# Replacements in an antibody Fv against a glutaredoxin family protein

The target is a glutaredoxin family protein; the sequence may be one domain of it.

Target sequence: MTVTVYSTPTCPYCKLAKTFLKEHKIAFTDIDVSADSEKSEEMIKKTGQMGVPVIEIGDETIIGYDEKKMRKALGIK

Starting antibody, heavy then light variable domain: VH: EVQLVESGGGLVQPGRSLTLSCGASGFTSDYTIMHWVRQAPGKGLEWVSGILKVVDWTGYADSVKGRFIISRDNAKNSLYLHMRSLTAEDTALYYCAKDSDERGNFNIYLAYWGQGTLVTVSS VL: QSVLTQPPSVSAAPGQKVAISCSGSTSNLGGMLVSWYQQFPGTAPKLLLYDNNKRPSGIPDRFSGSKSGTSATLGITGLQTGDEAVYFCSTTDSIEMHVLFGGGTKLTVL

Here is the predicted structure of the unmutated complex.
Amino acid sequence: MTVTVYSTPTCPYCKLAKTFLKEHKIAFTDIDVSADSEKSEEMIKKTGQMGVPVIEIGDETIIGYDEKKMRKALGIK
Amino acid sequence: EVQLVESGGGLVQPGRSLTLSCGASGFTSDYTIMHWVRQAPGKGLEWVSGILKVVDWTGYADSVKGRFIISRDNAKNSLYLHMRSLTAEDTALYYCAKDSDERGNFNIYLAYWGQGTLVTVSS
Amino acid sequence: QSVLTQPPSVSAAPGQKVAISCSGSTSNLGGMLVSWYQQFPGTAPKLLLYDNNKRPSGIPDRFSGSKSGTSATLGITGLQTGDEAVYFCSTTDSIEMHVLFGGGTKLTVL
């Protein structure tokens, strides 16, 4: 199961999402969209918006920090 | 039910310091951003500062950066604003506010508000 | 600290409809979501709409919102005298994640 987080360094909800994943020992790829315009454009194309975090868990895409959706996608109670 | 109660406002001379407090209840999550927003008499709303303590995130409006310090005591469920070097332009009703518990959002919006505490900076 | 621009006032008769505009920039409204707050005299602001067009529980559907490009609109239909208030738009600056407010629009129901 692949987990990717699109984030920026200044985003509080991005920090919260990454902290949640680390606390549950979930490996993830962190993509800083403020430093990579191609990845930013890919995120916008996928989601139709430019806000972060965007969290991809397998085939599920979660826009924003949503702990309930993250738990469900990860199979965590 | 979320309740936010501000205190610590009053009359203060320019150049002095003041600490505002906000007692919070009705929620148990430490994963929410808490904020101070002020409104000068007869004027609009100005966001002052926000904190997400669990990840050491703070934000400050440019008008207060370097003079104000936001802090939060999660054990007491209390929010503070330490204000230094006050000027007449800091005179305002100061609101404590909180984002939503139901889901995080990349866009910050203020779901819950207190009734405010008045700070008057005058000689 | 970007400035969100709102008209200072709007007015309409009871039963009519009104739109309140909010104009920003690519670094705020252009890429982020808008929220709206209602404030009656002497009271704290109250969340009216979030995520462009979503209503919290207790907000009737005659309040609606939209966002296109760097502009947002609050629509109110079936105006009531109880709708007289100041309405603020708000969004987040995408660079520093600061909360921005418009200057507020005073709605008068005549």

Residues are numbered sequentially along each chain. Both the structures and the binding outcomes described here were computed from modeled complexes; none were measured.

## Trial 1: heavy Asn105Ser

This trial made one replacement in the third heavy loop, CDR-H3: Asn105Ser. Predicted binding was essentially unchanged, and the parent stayed as it was. Heavy Asn105 had only grazed target Tyr13 and Tyr65. Ser105 touched Tyr13, Val52, Pro53 and Gly64 just as lightly. One small polar side chain probably did much the same as the other.

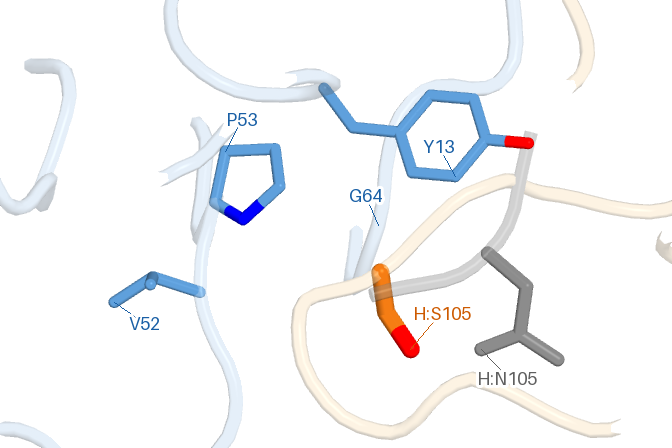
Heavy Asn105Ser, with the old side chain in gray, the new one in orange and target residues Tyr13, Val52, Pro53 and Gly64 in blue. Here and below, any dashes link polar atoms that lie close in one sampled model; the discussion ignores those that don't recur across predictions.

## Trial 2: heavy Asn105Met / light Met97Tyr

One replacement was in CDR-H3 and the other in the third light loop, CDR-L3. Together they were predicted to strengthen binding, and both were carried into the new parent. Heavy Met105 packed against target Tyr13 and formed a backbone-to-backbone hydrogen bond with Tyr65. Light Met97 had rested on Pro12 alone; Tyr97 covered Cys11, Pro12 and Val52, and its side chain hydrogen-bonded to the backbone of Val52. Heavy Arg103 lost its contact with Asp66. Larger side chains at both positions plausibly buried more surface, but the trial cannot divide the credit.

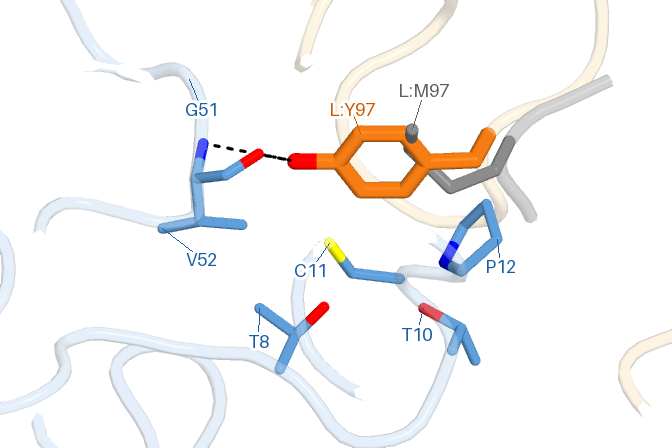
Light Met97Tyr beside target residues Thr8, Thr10, Cys11, Pro12, Gly51 and Val52.

## Trial 3: heavy Gly104Asp / light Gly31Asn

These replacements fell in CDR-H3 and the first light loop, CDR-L1. The pair was less likely to bind, by the model, so the parent was kept. Heavy Gly104 had lightly touched target Ile63 through Asp66; Asp104 shifted to equally light contact with Tyr13, Val52, Pro53 and Gly64. Light Asn31 gained packing on Met50. Elsewhere, heavy Met105 lost its backbone bond to Tyr65, and light Tyr97 lost Pro12. A negative charge may have suited heavy position 104 poorly, with acidic Asp66 nearby, though the light replacement could also have contributed.

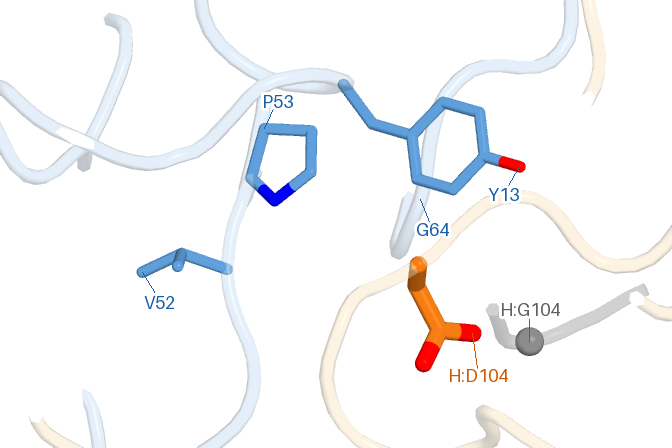
Heavy Gly104Asp, with the old binder laid onto the new pose, near target residues Tyr13, Val52, Pro53 and Gly64.

## Trial 4: heavy Arg103Ile / light Tyr97Leu

Here CDR-H3 and CDR-L3 each changed once. Predicted affinity was lower than the parent's, and neither replacement was kept. Heavy Ile103 packed on target Gly64, where Arg103 had only brushed Tyr65 and Asp66. Light Leu97 packed on Thr10 but gave up Tyr97's packing on Cys11, Pro12 and Val52, along with its hydrogen bond to the Val52 backbone. Heavy Met105 also lost its contacts with Tyr13 and Tyr65. The missing aromatic ring and hydroxyl are a likely part of the cost, but the two changes were not separated.

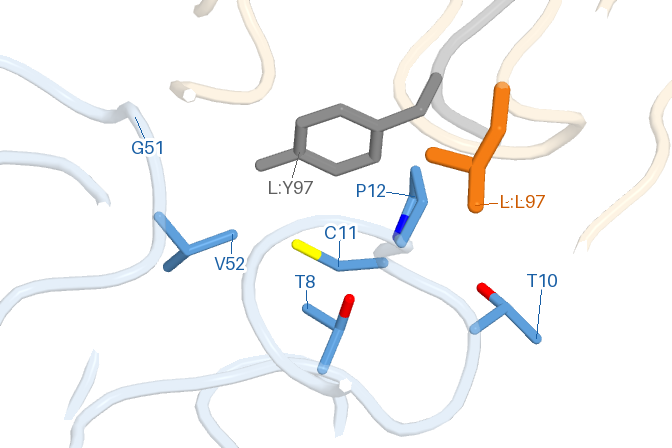
Light Tyr97Leu beside target residues Thr8, Thr10, Cys11, Pro12, Gly51 and Val52.

## Trial 5: heavy Gly104Pro

A single replacement returned to the middle of CDR-H3. It was predicted to be advantageous, and heavy Pro104 joined the parent. Gly104 had made only light contact with the target, whereas Pro104 packed on Ile63 and Gly64. Nearby, heavy Arg103 regained Asp66, and the backbone of heavy Ile33 hydrogen-bonded to Tyr13. Heavy Leu52 exchanged Leu16 for Tyr13. The likeliest reason is that proline offers a nonpolar side chain where glycine has none.

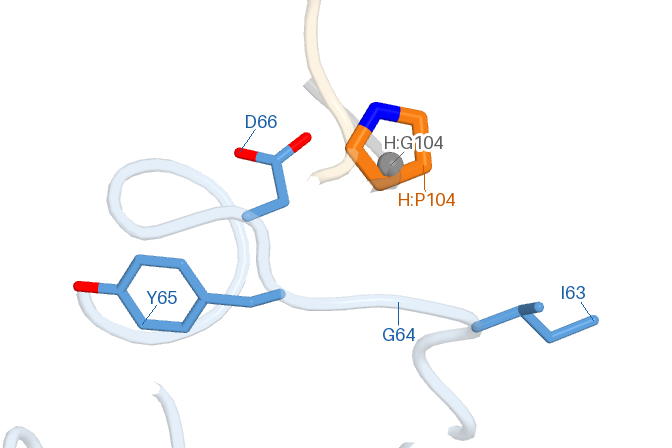
Heavy Gly104Pro beside target residues Ile63, Gly64, Tyr65 and Asp66.

## Trial 6: heavy Ile108Val

This replacement trimmed one side chain near the end of CDR-H3. It was predicted to weaken binding, and the parent held. Heavy Ile108 had lightly touched target Pro12 and Tyr13; Val108 reached only Tyr13. Light Tyr97, meanwhile, lost its packing on Thr10. The smaller side chain probably filled this edge of the interface less well, although the direct contacts were slight to begin with.

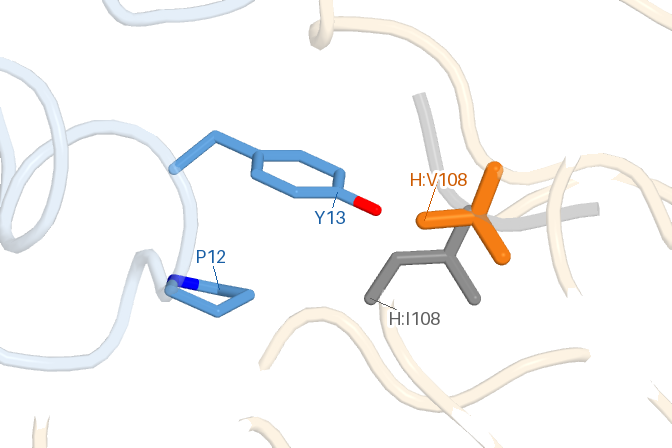
Heavy Ile108Val beside target residues Pro12 and Tyr13.

## Trial 7: light Ile95Phe / light Val99Ala

Both replacements lay in CDR-L3. Predicted binding was reduced, and the parent was unchanged. The backbone of light residue 95 kept its hydrogen bond to target Thr10, and residue 99 had no steady target contact before or after. The differences appeared in neighbors: light Tyr97 gave up Thr10 and Cys11 for Tyr13, and heavy Arg103 lost Asp66. The changes in side-chain size may have disturbed the loop, but which one mattered is unresolved.

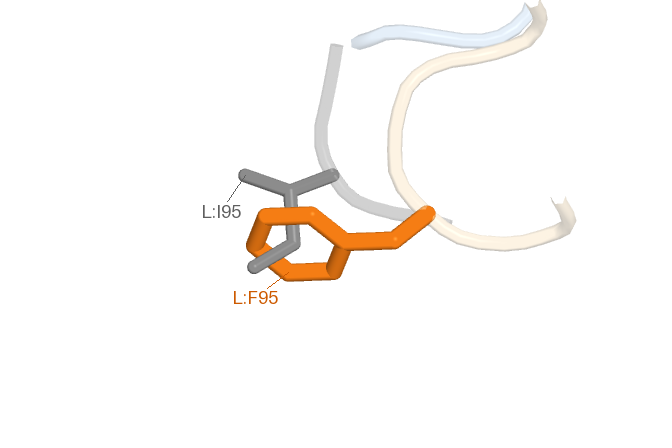
Light Ile95Phe, with no target residue close enough to be drawn.

## Trial 8: heavy Asp99Glu / heavy Phe106Thr

Two CDR-H3 positions changed together. The combination was predicted to be damaging and was not carried forward. Heavy Glu99 kept the hydrogen bond to target Tyr13 that Asp99 had made, and added packing on the same residue. Heavy Phe106 had packed on Gly51, Val52, Ile63 and Gly64; Thr106 lost Gly51. Contacts by heavy Arg103, heavy Pro104 and light Tyr97 also thinned. Threonine's smaller, more polar side chain is the likelier problem, though the pairing leaves doubt.

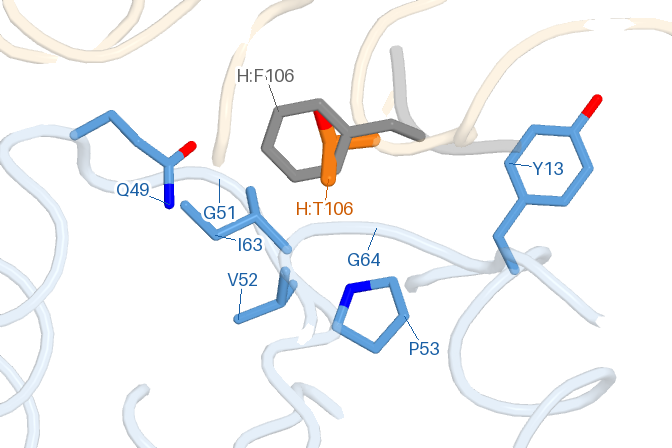
Heavy Phe106Thr beside target residues Tyr13, Gln49, Gly51, Val52, Pro53, Ile63 and Gly64.

## Trial 9: heavy Val54Ile / heavy Phe106Tyr

One replacement was in the second heavy loop, CDR-H2, the other in CDR-H3. The model gave this pair a lower predicted affinity, so the parent remained. Heavy Ile54 grazed target Leu16 just as Val54 had. Heavy Tyr106 kept Gly51, Ile63 and Gly64 but lost its packing on Val52. Tyrosine retains the ring, so its added polar hydroxyl may have been unwelcome in this largely nonpolar spot.

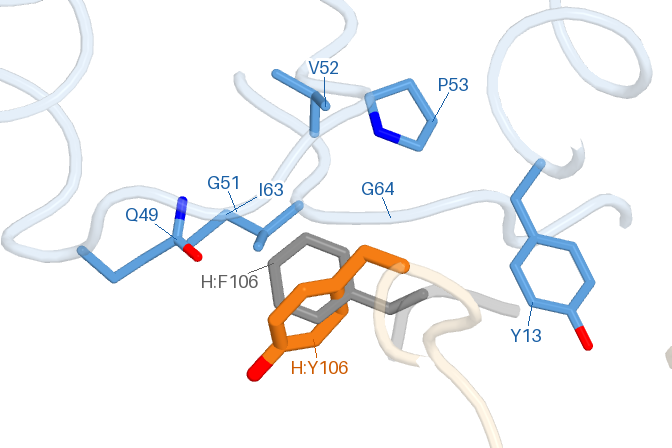
Heavy Phe106Tyr beside target residues Tyr13, Gln49, Gly51, Val52, Pro53, Ile63 and Gly64.

## Trial 10: heavy Met105Tyr / heavy Phe106Val

Adjacent CDR-H3 residues were replaced. The result was less likely to bind, by the model, and the parent stood. Heavy Met105 had packed on target Tyr13 and Tyr65 and shared a backbone hydrogen bond with Tyr65; Tyr105 made only light contacts. Heavy Val106 kept Gly51 alone of Phe106's four packing partners. Light Met32 gained Gly51, while heavy Arg103 lost Asp66. Valine was probably too small to replace phenylalanine's coverage, but Tyr105 may share the blame.

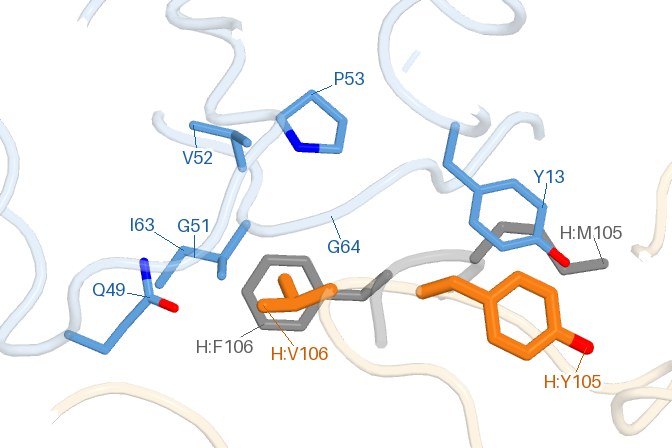
Heavy Met105Tyr and Phe106Val beside target residues Tyr13, Gln49, Gly51, Val52, Pro53, Ile63 and Gly64.

## Trial 11: heavy Tyr31Thr / light Gly30Ser

The first loop of each chain changed. Predicted binding was reduced, leaving the parent in place. Heavy Thr31 still packed on target Leu16, as Tyr31 had, and light Ser30 brushed Met50 just as Gly30 had. The contacts therefore do not explain the result. Loss of the larger aromatic side chain at heavy 31 is one possibility.

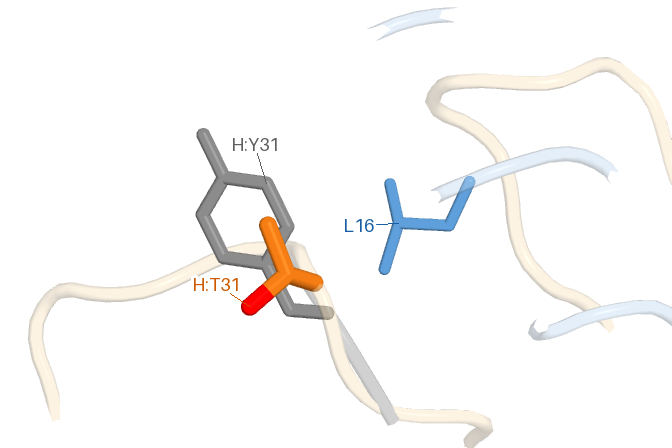
Heavy Tyr31Thr beside target residue Leu16.

## Trial 12: heavy Val55Leu / heavy Asp99Asn

This pair spanned CDR-H2 and CDR-H3. It was predicted to be severely damaging, and the parent was retained. Heavy Leu55 kept target Lys15 and Leu16 and added Thr19; heavy Asn99 preserved the hydrogen bond to Tyr13. However, heavy Ile33 lost its backbone bond to Tyr13, and heavy Leu52 traded Tyr13 for Leu16. Leucine's extra bulk or the loss of aspartate's charge may have mattered, but the contacts do not account for so large a drop.

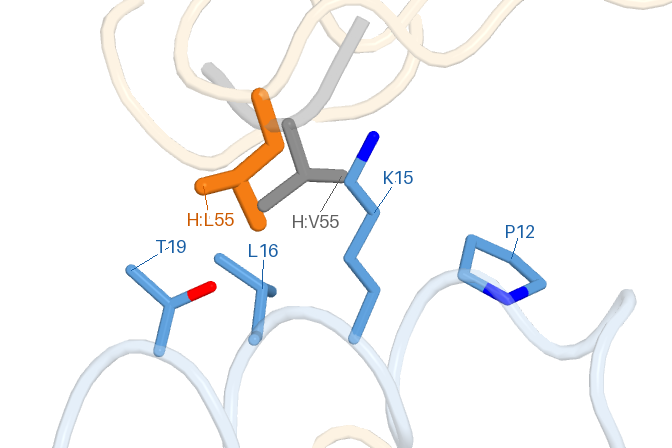
Heavy Val55Leu beside target residues Pro12, Lys15, Leu16 and Thr19.

## Trial 13: heavy Phe106Tyr / light Tyr97Met

These replacements were in CDR-H3 and CDR-L3. Together they were predicted to weaken binding, so the parent was kept. Heavy Tyr106 packed on target Ile63 and Gly64 but no longer on Gly51 or Val52. Light Met97 held only Pro12, where Tyr97 had also covered Thr10 and Cys11. An extra hydroxyl at one position and a missing ring at the other both plausibly hurt, in unknown proportion.

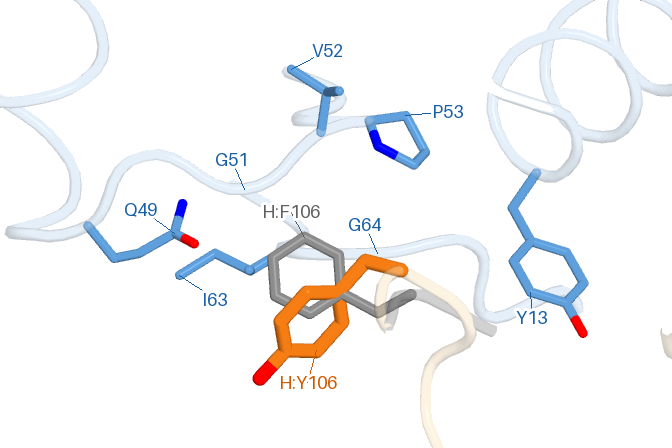
Heavy Phe106Tyr beside target residues Tyr13, Gln49, Gly51, Val52, Pro53, Ile63 and Gly64.

## Trial 14: heavy Asp99Ala / heavy Ile108Ser

Two more CDR-H3 residues were replaced. Predicted affinity was lower, and neither change was adopted. Heavy Asp99 had hydrogen-bonded to target Tyr13; Ala99 made no steady contact. Heavy Ser108 also lost the light touches of Ile108 on Pro12 and Tyr13. Alanine's side chain cannot hydrogen-bond, which offers a plausible reason, while the smaller, polar serine may have added to the loss.

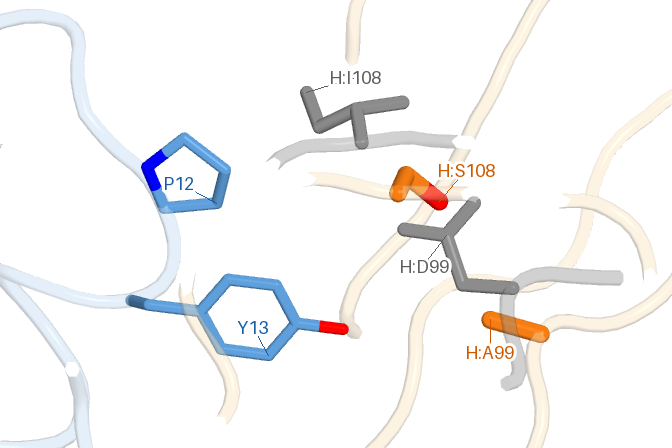
Heavy Asp99Ala and Ile108Ser beside target residues Pro12 and Tyr13.

## Trial 15: heavy Arg103Pro

One CDR-H3 residue changed, just before heavy Pro104. Predicted binding was improved, and heavy Pro103 entered the parent. Both Arg103 and Pro103 packed on target Asp66, so the contacts do not explain the gain. It does suggest that a positive charge beside this acidic residue was not essential in the model.

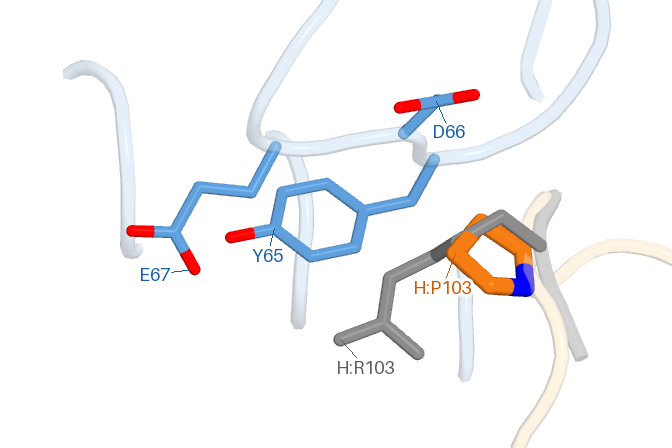
Heavy Arg103Pro beside target residues Tyr65, Asp66 and Glu67.

## Trial 16: heavy Leu52Phe / light Ser94Tyr

The replacements lay in CDR-H2 and CDR-L3. Predicted affinity was much lower, and the parent did not change. Heavy Phe52 kept target Pro12 and Tyr13 and added Leu16, while light Tyr94 packed on Met50 instead of brushing Thr10. Yet the backbone bond from heavy Ile33 to Tyr13 disappeared, as did the packing of heavy Val55 on Thr19 and light Tyr97 on Thr10. The added bulk may have displaced these neighbors, though either replacement could be responsible.

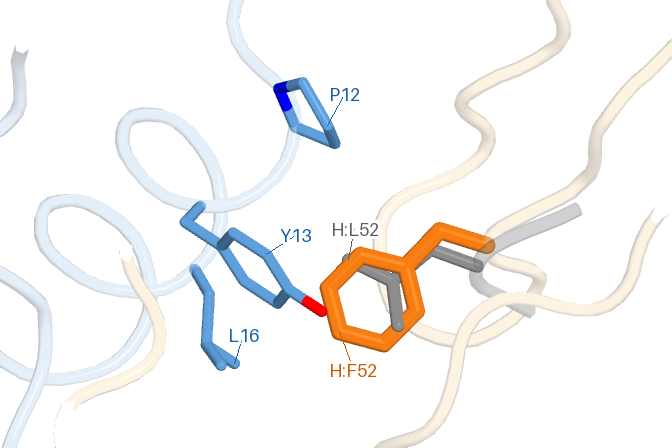
Heavy Leu52Phe beside target residues Pro12, Tyr13 and Leu16.

## Trial 17: heavy Ile33Lys

This was a single replacement in the first heavy loop, CDR-H1. It was predicted to weaken binding severely, and the parent was retained. Heavy Lys33 still packed on target Pro12 and Tyr13, but the backbone hydrogen bond to Tyr13 was lost, as was heavy Val55's packing on Thr19. A positive charge probably fitted poorly where a nonpolar side chain had packed.

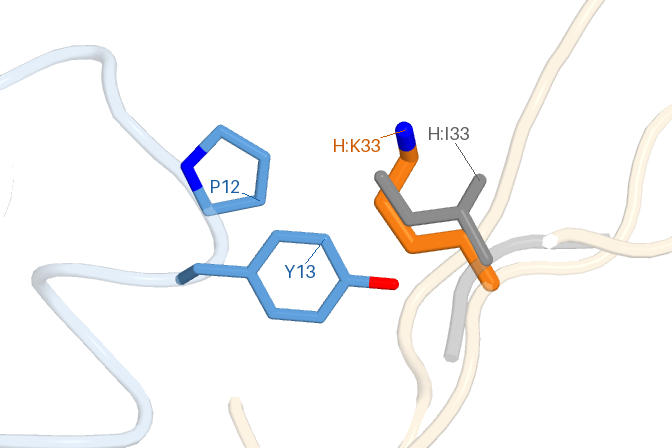
Heavy Ile33Lys beside target residues Pro12 and Tyr13.

## Trial 18: heavy Ile108Val / light Tyr97Gly

CDR-H3 and CDR-L3 each changed once. The pair was less likely to bind, by the model, and was not kept. Heavy Val108 had no steady target contact. Light Gly97 only skimmed Thr10, losing Tyr97's packing on Thr10, Cys11 and Pro12. Removing the whole aromatic side chain is a likely contributor, alongside the smaller residue at heavy 108.

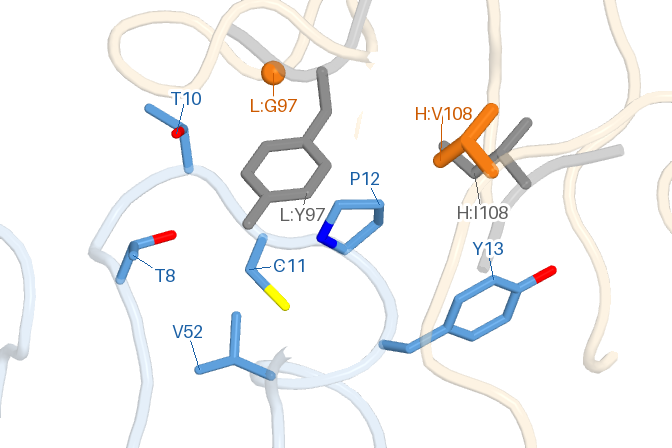
Heavy Ile108Val and light Tyr97Gly beside target residues Thr8, Thr10, Cys11, Pro12, Tyr13 and Val52.

## The final design

The best design was the parent set in Trial 15. It differed from the start by heavy Arg103Pro, Gly104Pro and Asn105Met, and light Met97Tyr. Its predicted affinity was much higher than that of the starting antibody.

Final antibody, heavy then light variable domain: VH: EVQLVESGGGLVQPGRSLTLSCGASGFTSDYTIMHWVRQAPGKGLEWVSGILKVVDWTGYADSVKGRFIISRDNAKNSLYLHMRSLTAEDTALYYCAKDSDEPPMFNIYLAYWGQGTLVTVSS VL: QSVLTQPPSVSAAPGQKVAISCSGSTSNLGGMLVSWYQQFPGTAPKLLLYDNNKRPSGIPDRFSGSKSGTSATLGITGLQTGDEAVYFCSTTDSIEYHVLFGGGTKLTVL

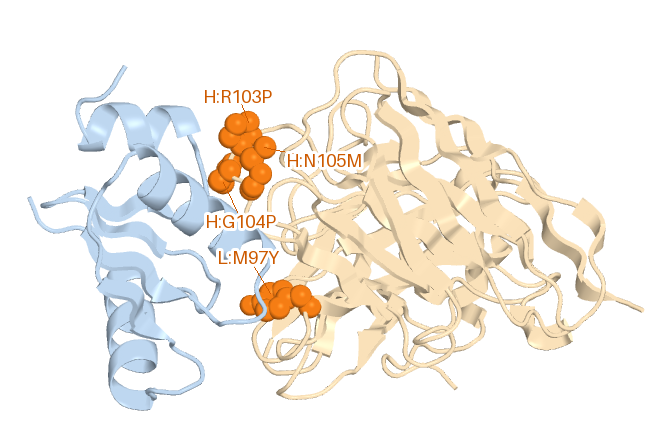
The whole final complex, with the target in pale blue, the binder in pale orange and the side chains that differ from the start as orange spheres.

## What this target wants from a binder

The predictions favored a mostly nonpolar heavy-chain surface over target Pro12, Tyr13 and Leu16. Heavy Ile33 should stay nonpolar: lysine there was severely damaging on its own. Heavy Leu52 and Val55 also served this patch, and larger side chains at either looked risky, although both were tested only in pairs. Keeping heavy Tyr31 was favored, with the same caveat.

In CDR-H3, Phe106 covered target Gly51, Val52, Ile63 and Gly64. Threonine, valine and tyrosine all accompanied losses, which favors a large, nonpolar aromatic, though never in isolation. Proline at 104 helped on its own, as did proline at 103; aspartate at 104 is best avoided, with less certainty. Met105 came in with a favorable pair and made useful contacts with Tyr13 and Tyr65. Ile108 was better left alone, since even valine cost something. Asp99 hydrogen-bonded to Tyr13, and every pair that altered it did worse.

On the light chain, Tyr97 suited the stretch from Thr10 to Pro12. Leucine, methionine and glycine there all appeared in weaker pairs, so an aromatic residue is favored but not proven. Light Ile95 and heavy Trp57 both hydrogen-bonded to target Thr10, the first through its backbone and the second to the target's backbone. Trp57 was never varied, so keeping it is a sensible default, not a tested lesson.